# Changing an antibody Fv against ClpS

The binder covers a surface of the Clp protease adaptor ClpS from Canibacter zhoujuaniae where a short, acidic loop joins two helices, beside a strand and another helix bearing nonpolar side chains.

Target sequence: MSGAAGKQWQVVMHNCPVLVYGYVFSVLLELTEFTRKEITGFVNEAHNFGSCELYTGDKEQAWLLAERLHGYGIIATLQELP

Starting Fv: VH: QVQLQESGPGLVKPSETLSLTCTVSGGSINLVLNAYGWIRQPPGKGLEWIGSIFLGGRTRYNPSLKSRVTISVDTSKNQFSLKMNSMTAADTAVYYCARIDTPPPEKKGEKPIRYIGYWGQGTLVTVSS VL: QSALTQPPSVSGAPGQRVAISCTGSSAKIGDDTSVHWYQQLPRTAPKLLIYGNSNRPSGVPDRFSGSQSGTSASLVITGLQPEDEADYFCQSKDIDTAHRVFGTGTKVTVL

Folding the sequences together gives this model.
Amino acid sequence: MSGAAGKQWQVVMHNCPVLVYGYVFSVLLELTEFTRKEITGFVNEAHNFGSCELYTGDKEQAWLLAERLHGYGIIATLQELP
Amino acid sequence: QVQLQESGPGLVKPSETLSLTCTVSGGSINLVLNAYGWIRQPPGKGLEWIGSIFLGGRTRYNPSLKSRVTISVDTSKNQFSLKMNSMTAADTAVYYCARIDTPPPEKKGEKPIRYIGYWGQGTLVTVSS
Amino acid sequence: QSALTQPPSVSGAPGQRVAISCTGSSAKIGDDTSVHWYQQLPRTAPKLLIYGNSNRPSGVPDRFSGSQSGTSASLVITGLQPEDEADYFCQSKDIDTAHRVFGTGTKVTVL
Repeated sequence: MSGAAGKQWQVVMHNCPVLVYGYVFSVLLELTEFTRKEITGFVNEAHNFGSCELYTGDKEQAWLLAERLHGYGIIATLQELP
Repeated sequence: QVQLQESGPGLVKPSETLSLTCTVSGGSINLVLNAYGWIRQPPGKGLEWIGSIFLGGRTRYNPSLKSRVTISVDTSKNQFSLKMNSMTAADTAVYYCARIDTPPPEKKGEKPIRYIGYWGQGTLVTVSS
Repeated sequence: QSALTQPPSVSGAPGQRVAISCTGSSAKIGDDTSVHWYQQLPRTAPKLLIYGNSNRPSGVPDRFSGSQSGTSASLVITGLQPEDEADYFCQSKDIDTAHRVFGTGTKVTVL
């Protein structure tokens, strides 16, 4: 992997028991350019394992995505990669 | 106010590579907040989506074109670009760059709505020997 | 090449109502999609007219309205005016492929 100068950060989306599965699906479908199959995979992973990784990139971009998700009530955290 | 401006050659020979650049002014390129893309319109015909670049530098291309198309971004110049290989007369069109917006919701609990919020003025590319 | 289907042309006299349909598969127009409309005046770039099925951006007159039901969307122009003579395109995103898809386009003629 080349091109990245700084540390990589992940945005981790967590399963949220109070949110309707269809709502999370609809938000990701509109907010991103991901396909239905890709989003279904993310949402199912979060449901089955508690969380899923949506994004890896620089810290500012990861933070912005997490904040955008929080604006729609989706629980997301940042995780620095080694 | 955000503005997009295409630049590049207006004439391309058959089999050569088209290279277009879109310069964004009045705002910074941000692939988390927005996506950026290219659309073309042959003279007198409809609009065709070429592809987009979005979150994390990921790209999504029209399947009929994807073997020939590369979209990239240069945040230091606030530009994004289109390269299209192996041009033919059928590729003659006006090429538009675009920013795909996701404005904040107007009401609490609304789903995001993503649309093409800004278009460049368009640049005619003619493929001719 | 998959496109949303629109009538090629519609016409009306000044002051009349015209409607433009936009239809597609359920992956392109349905419960999980949004339809947007763009107006293209002659020799100009398209401009956003309606987004998210029915929302008007600032500066768009209220005689333009949009709706979506089932696999169909509609743009309605009431009080038709000479400056409304243009090409109109619907657009959505295919949720199976993530490609943005335009309609075939409709020329509105003001008689």

All structures and outcomes here are computed, and none has been measured. Numbering is sequential along each chain, rather than by antibody convention. Each trial is compared with the reference, the best design so far, and only improvements are carried forward.

## Trial 1: heavy-chain R to Y at position 58

Problem: In CDR-H2, R58 rests against target F34. What does an aromatic ring do here?

Solution: The change is predicted to be tolerated. Y58 also meets F34, suggesting that this contact needs no positive charge.

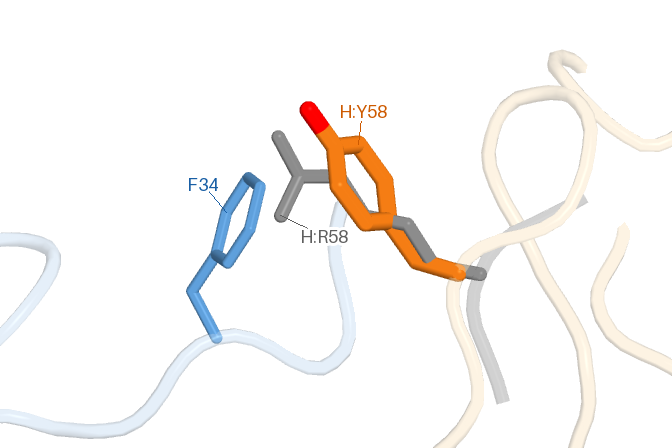
Heavy-chain R to Y at position 58, with the old side chain gray, the new one orange and target F34 blue. Dashes in these pictures mark polar contacts in a single prediction; the text follows the consensus of the predictions, so the two can differ.

## Trial 2: heavy-chain L to F at position 33

Problem: L33 in CDR-H1 only grazes target R68. Does a larger side chain matter?

Solution: The modelled interface holds steady. F33 reaches target L64 and R68, but the added contact brings no evident benefit.

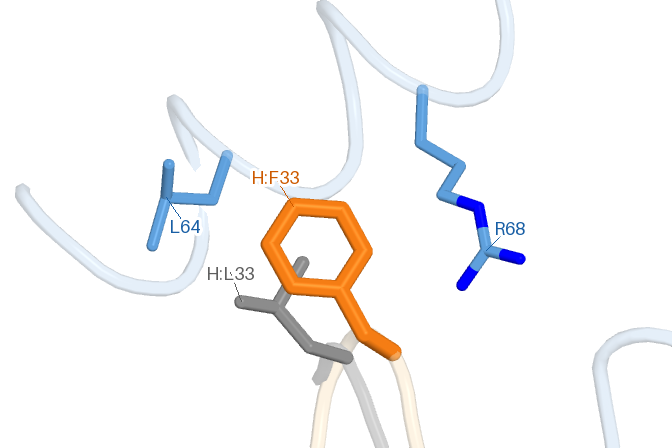
Heavy-chain L to F at position 33, with target L64 and R68.

## Trial 3: heavy-chain L to F at position 55

Problem: L55 in CDR-H2 lies against target Y55 and L65. How does phenylalanine compare?

Solution: It is computed to be neutral. The ring keeps target Y55 and trades L65 for T32 and F34, apparently an even exchange.

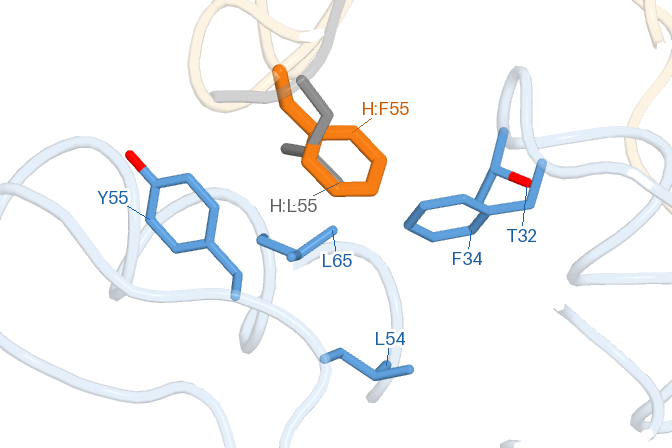
Heavy-chain L to F at position 55, with target T32, F34, Y55 and L65.

## Trial 4: light-chain I to Y at position 95

Problem: I95 in CDR-L3 contacts target L29 and R36, sharing a backbone hydrogen bond with the latter. What follows from tyrosine?

Solution: Tyrosine is predicted to be tolerated. It retains L29 and the backbone bond, while packing and hydrogen bonding with target E30 may offset lost R36 packing.

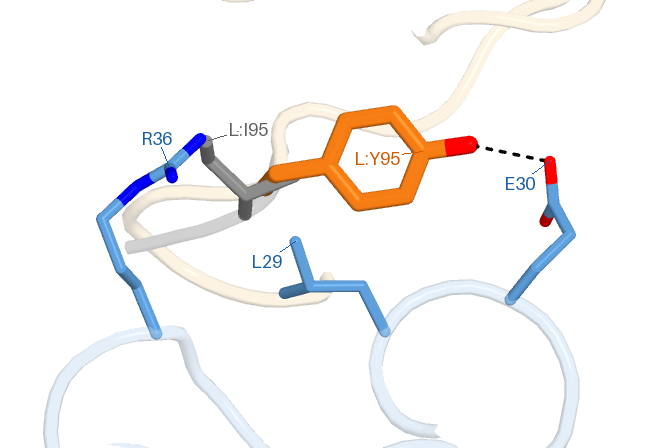
Light-chain I to Y at position 95, with target L29, E30 and R36.

## Trial 5: light-chain D to S at position 96

Problem: D96 in CDR-L3 forms a salt bridge with target R36. What happens without the charge?

Solution: The modelled interface fares about the same. S96 merely brushes target T35 and R36, so the bridge seems dispensable.

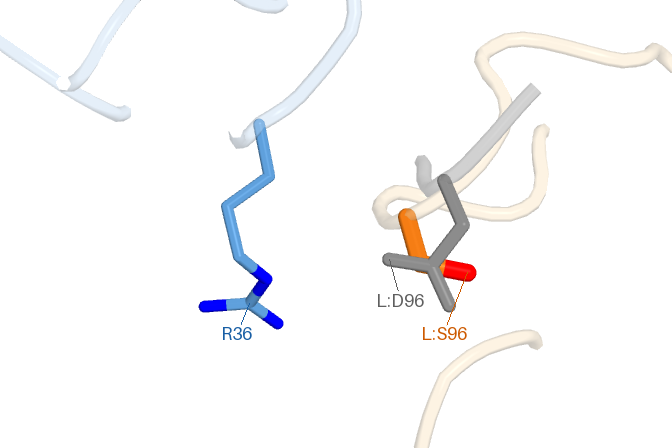
Light-chain D to S at position 96, with target R36.

## Trial 6: light-chain A to S at position 98

Problem: A98 in CDR-L3 sits against target T35. What does adding a hydroxyl do?

Solution: The change is predicted to be advantageous and enters the reference. S98 keeps T35 and hydrogen bonds to the backbone of target E33, while light-chain K93 gains a salt bridge to E33. The hydroxyl probably helps by satisfying an exposed backbone group with little added bulk.

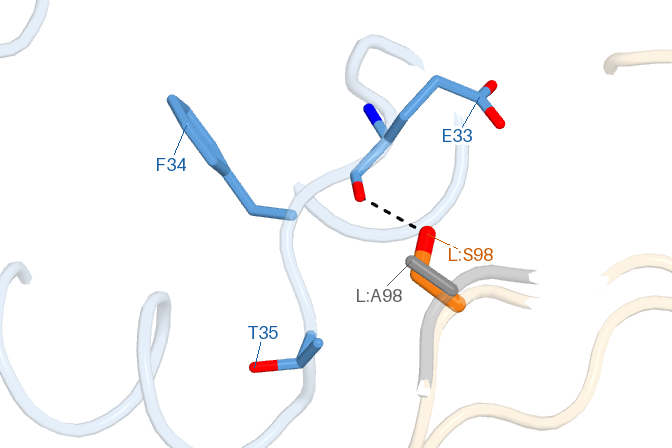
Light-chain A to S at position 98, with target E33, F34 and T35.

## Trial 7: heavy-chain V to Y at position 32

Problem: V32 in CDR-H1 nestles against target Q61, L64 and L65. How does tyrosine fare on this helix?

Solution: The modelled interface deteriorates sharply. Y32 keeps those partners and adds packing and a hydrogen bond with target Y55, but heavy-chain F54 loses target F34 and light-chain S98 loses target T35. The ring may lever the binder away from the loop.

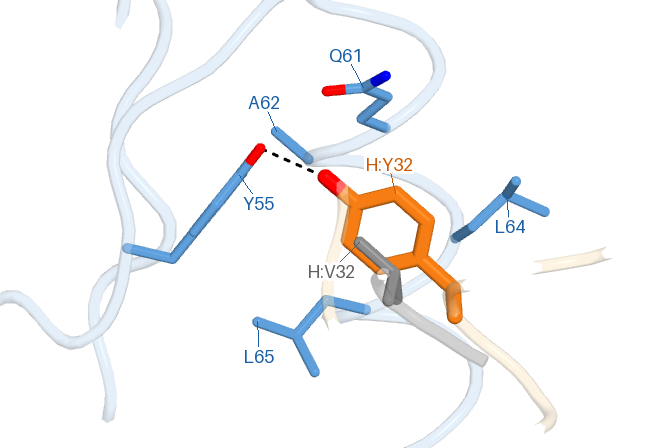
Heavy-chain V to Y at position 32, with target Y55, Q61, L64 and L65.

## Trial 8: light-chain D to F at position 96

Problem: D96 pairs with the charge of target R36. What if a nonpolar ring replaces it?

Solution: This is computed to be unfavorable. F96 lies against R36 and bonds to its backbone, taking over both contacts from light-chain I95, while light-chain K93 loses its bridge to target E33. Since serine is tolerated, these shifts may matter more than the missing charge.

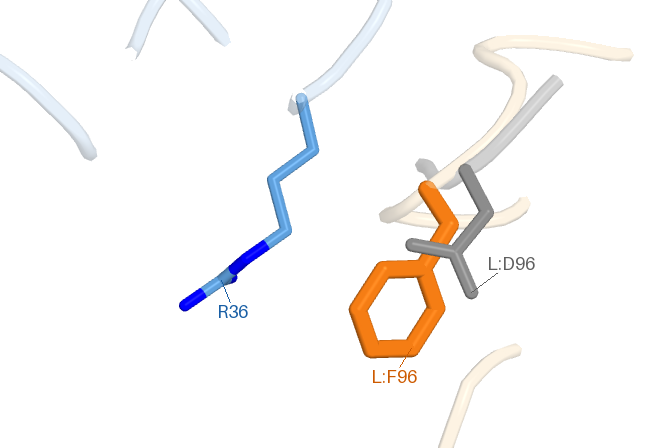
Light-chain D to F at position 96, with target R36.

## Trial 9: heavy-chain R to N at position 60

Problem: R60 in CDR-H2 makes a salt bridge with target E38. How does a shorter, neutral residue compare?

Solution: It is predicted to be tolerated. N60 touches target E33 and hydrogen bonds to its backbone, and heavy-chain S52 also bonds to E33. These gains may balance the lost bridge and several lost light-chain contacts.

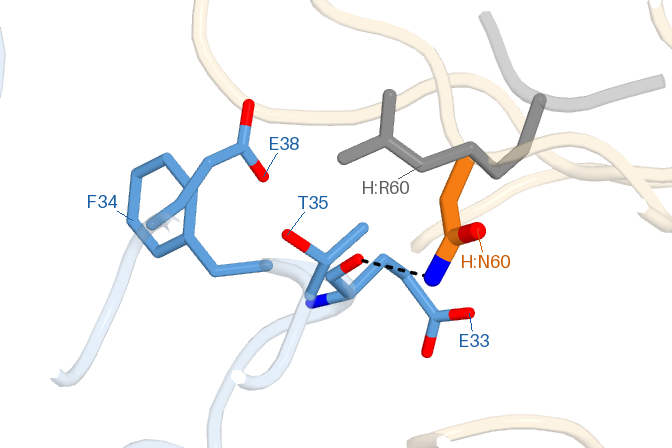
Heavy-chain R to N at position 60, with target E33 and E38.

## Trial 10: heavy-chain T to S at position 102

Problem: T102 in CDR-H3 touches target L31, and its backbone hydrogen bonds to target R68. Does its methyl group matter?

Solution: Removing it is predicted to be damaging. S102 keeps the backbone bond but loses L31, suggesting that threonine's compact branch fills useful space.

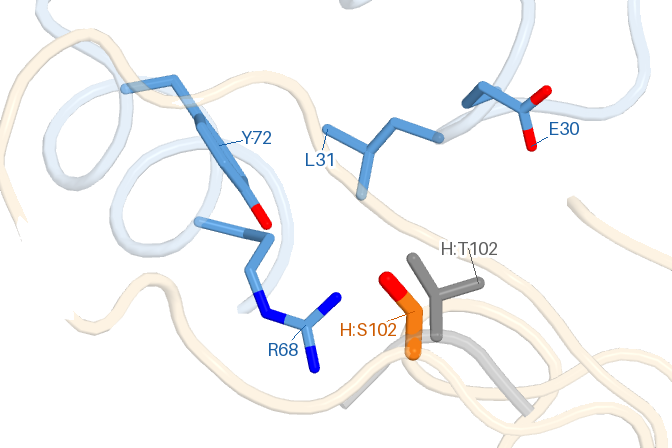
Heavy-chain T to S at position 102, with target L31 and R68.

## Trial 11: heavy-chain A to R at position 35

Problem: A35 in CDR-H1 abuts target E33. What comes of placing an opposite charge here?

Solution: The modelled interface deteriorates. R35 forms a salt bridge with E33 and bonds to the target L31 backbone, but heavy-chain F54 and L55 lose target F34, and heavy-chain L33 loses target L64. Accommodating arginine probably costs more than the bridge returns.

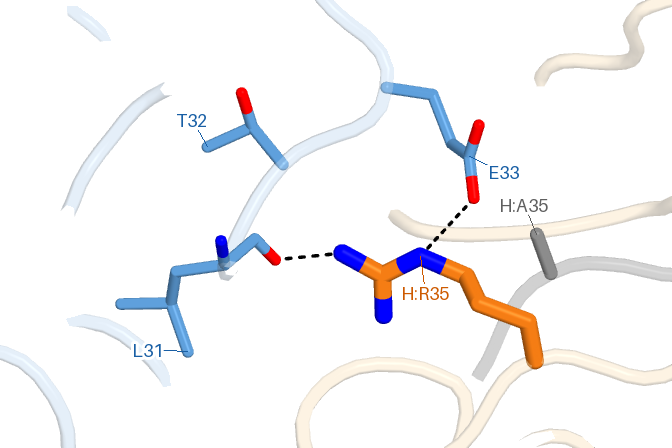
Heavy-chain A to R at position 35, with target L31, T32 and E33.

## Trial 12: heavy-chain R to S at position 114

Problem: R114 in CDR-H3 forms a salt bridge with target E33, leans on E30 and hydrogen bonds to the E30 and L31 backbones. What does serine do instead?

Solution: The modelled interface improves, and S114 joins light-chain S98 in the reference. Serine gives up the bridge and hydrogen bonds to target E30 through both backbone and side chain. Heavy-chain V32 gains a backbone bond to target R68, so the smaller residue may let neighboring loops settle.

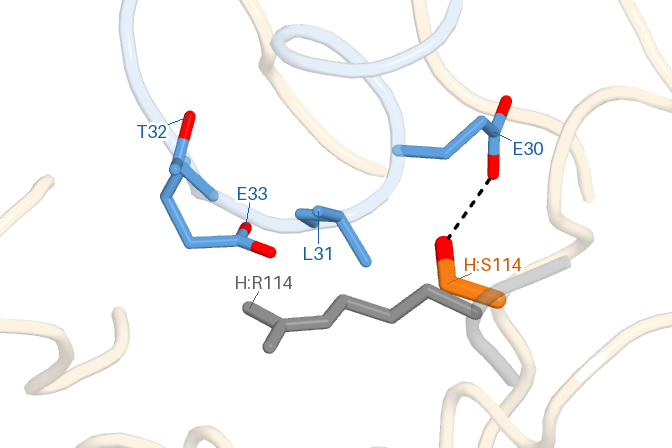
Heavy-chain R to S at position 114, with target E30, L31 and E33.

## Trial 13: heavy-chain E to K at position 110

Problem: E110 in CDR-H3 scarcely reaches target Y23 and Y72. Does reversing its charge register?

Solution: The reversal is computed to be neutral. K110 stays just as peripheral, which probably explains the indifference.

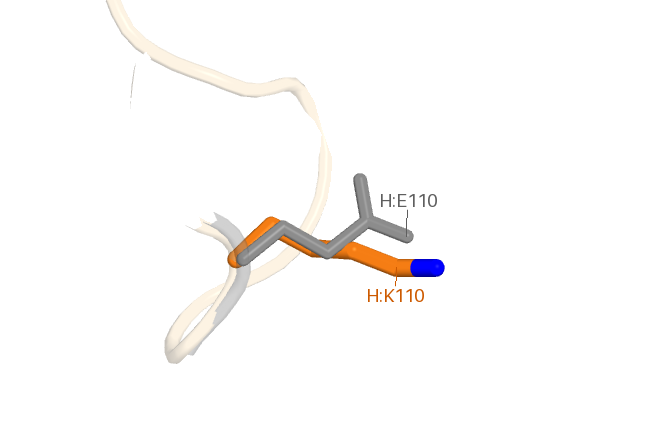
Heavy-chain E to K at position 110, with no target residue near enough to draw.

## Trial 14: heavy-chain S to F at position 114

Problem: S114 now hydrogen bonds to target E30. How does phenylalanine compare?

Solution: It is predicted to be severely damaging. F114 presses against target E30 and L31 without the hydrogen bonds, and heavy-chain T102 loses target L31 and R68. Together with arginine's showing, this suggests a site suited to a small polar residue.

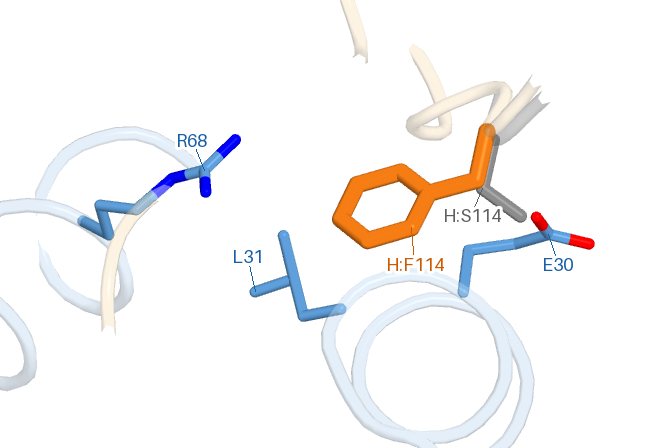
Heavy-chain S to F at position 114, with target E30, L31 and R68.

## Trial 15: heavy-chain L to F at position 33

Problem: In the current reference, L33 contacts target L64. Does phenylalanine behave differently in this setting?

Solution: Again it is predicted to be tolerated. F33 keeps L64 and adds target R68, so either nonpolar residue seems adequate.

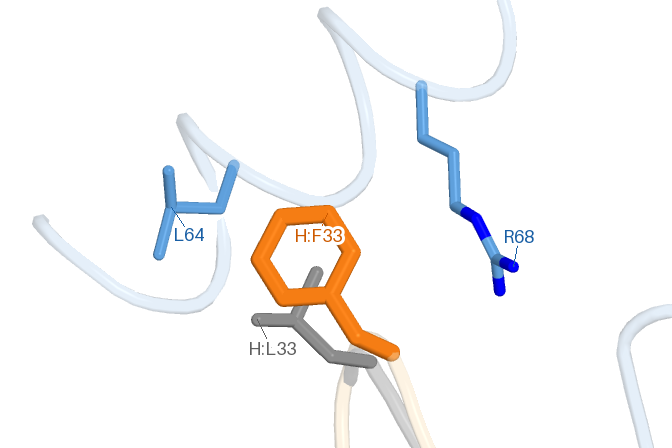
Heavy-chain L to F at position 33, with target L64 and R68.

## Trial 16: light-chain D to Y at position 96

Problem: D96 now holds target R36 by a salt bridge and a backbone hydrogen bond. What does tyrosine do?

Solution: The computed outcome is essentially unchanged. Y96 keeps the backbone bond and replaces the bridge with packing. Ring size alone therefore seems not to explain phenylalanine's result, though that trial uses a different reference.

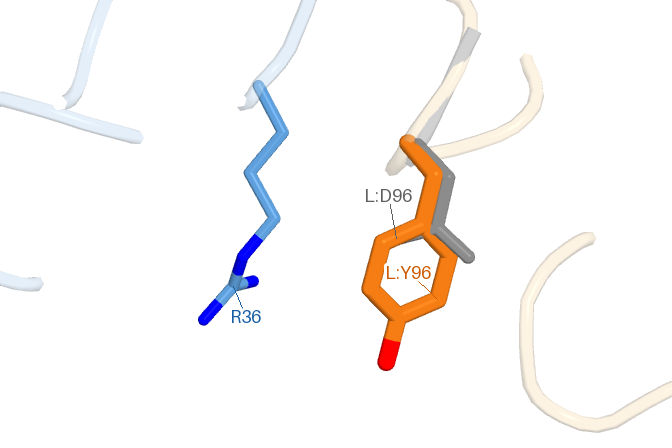
Light-chain D to Y at position 96, with target R36.

## Trial 17: heavy-chain P to F at position 105

Problem: P105 in CDR-H3 rests on target Y72. What happens with an aromatic replacement?

Solution: The modelled interface neither improves nor deteriorates. F105 meets target G71 instead, apparently a comparable contact.

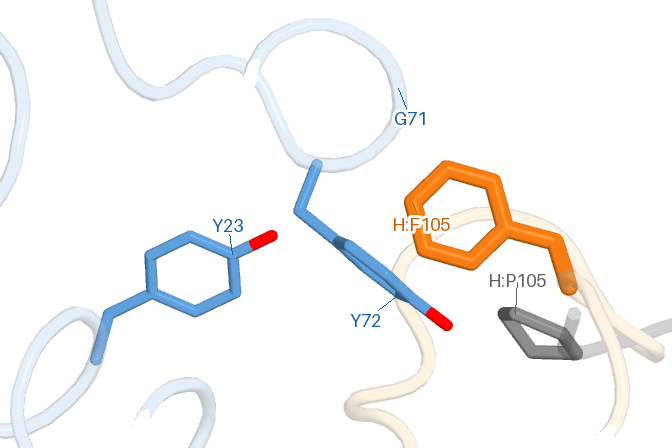
Heavy-chain P to F at position 105, with target Y23, G71 and Y72.

## Trial 18: heavy-chain T to R at position 102

Problem: T102 contacts target E30 and L31, with a backbone bond to R68. How does a long, positive side chain fare?

Solution: Arginine is computed to be unfavorable. It keeps L31 and R68, adding a bond to the L31 backbone and a salt bridge with target E33. However, heavy-chain P112 loses L31 and heavy-chain V32 loses R68, which suggests crowding.

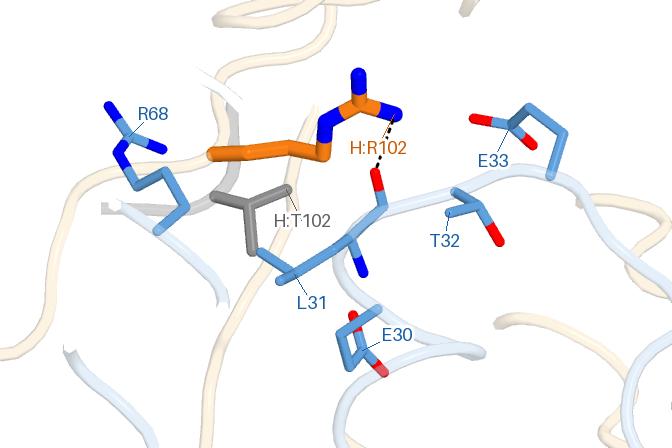
Heavy-chain T to R at position 102, with target L31, E33 and R68.

## What this target wants from a binder

The best design carries light-chain A to S at position 98 and heavy-chain R to S at position 114. It is predicted to be far better than the start, with a confidently modelled interface.

Final Fv: VH: QVQLQESGPGLVKPSETLSLTCTVSGGSINLVLNAYGWIRQPPGKGLEWIGSIFLGGRTRYNPSLKSRVTISVDTSKNQFSLKMNSMTAADTAVYYCARIDTPPPEKKGEKPISYIGYWGQGTLVTVSS VL: QSALTQPPSVSGAPGQRVAISCTGSSAKIGDDTSVHWYQQLPRTAPKLLIYGNSNRPSGVPDRFSGSQSGTSASLVITGLQPEDEADYFCQSKDIDTSHRVFGTGTKVTVL

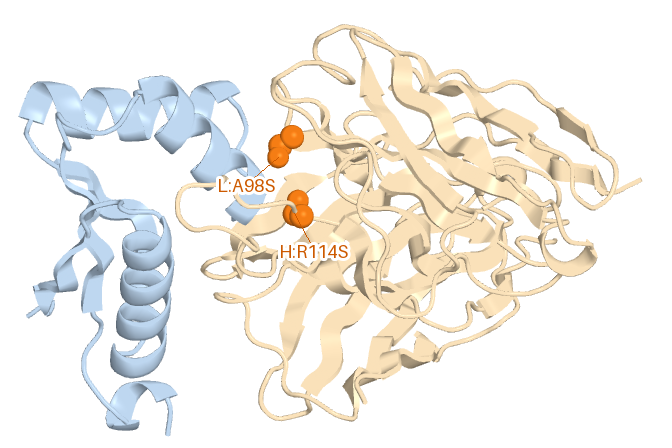
The final complex, with the target pale blue, the binder pale orange and the changed side chains as orange spheres.

The predictions favor polar partners around the target's E30 to T35 stretch: serine at light-chain 98 for the loop backbone, and serine at heavy-chain 114 for E30. Light-chain K93 and R100, neither varied here, supply the salt bridges to target E33.

For packing, they favor compact heavy-chain residues: V32 on the target helix bearing L64 and L65, A35 against target E33, and T102 against target L31. Heavy-chain F54, L55 and P112 add nonpolar contact. Heavy-chain positions 33, 55, 58, 60, 105 and 110 and light-chain 95 accept the alternatives tried, while light-chain 96 gives mixed results.

The predictions argue against bulky residues at heavy-chain 32, 35, 102 and 114, and against trimming T102 to serine. At these positions, even a new salt bridge or hydrogen bond appears not to repay the contacts that neighbors lose.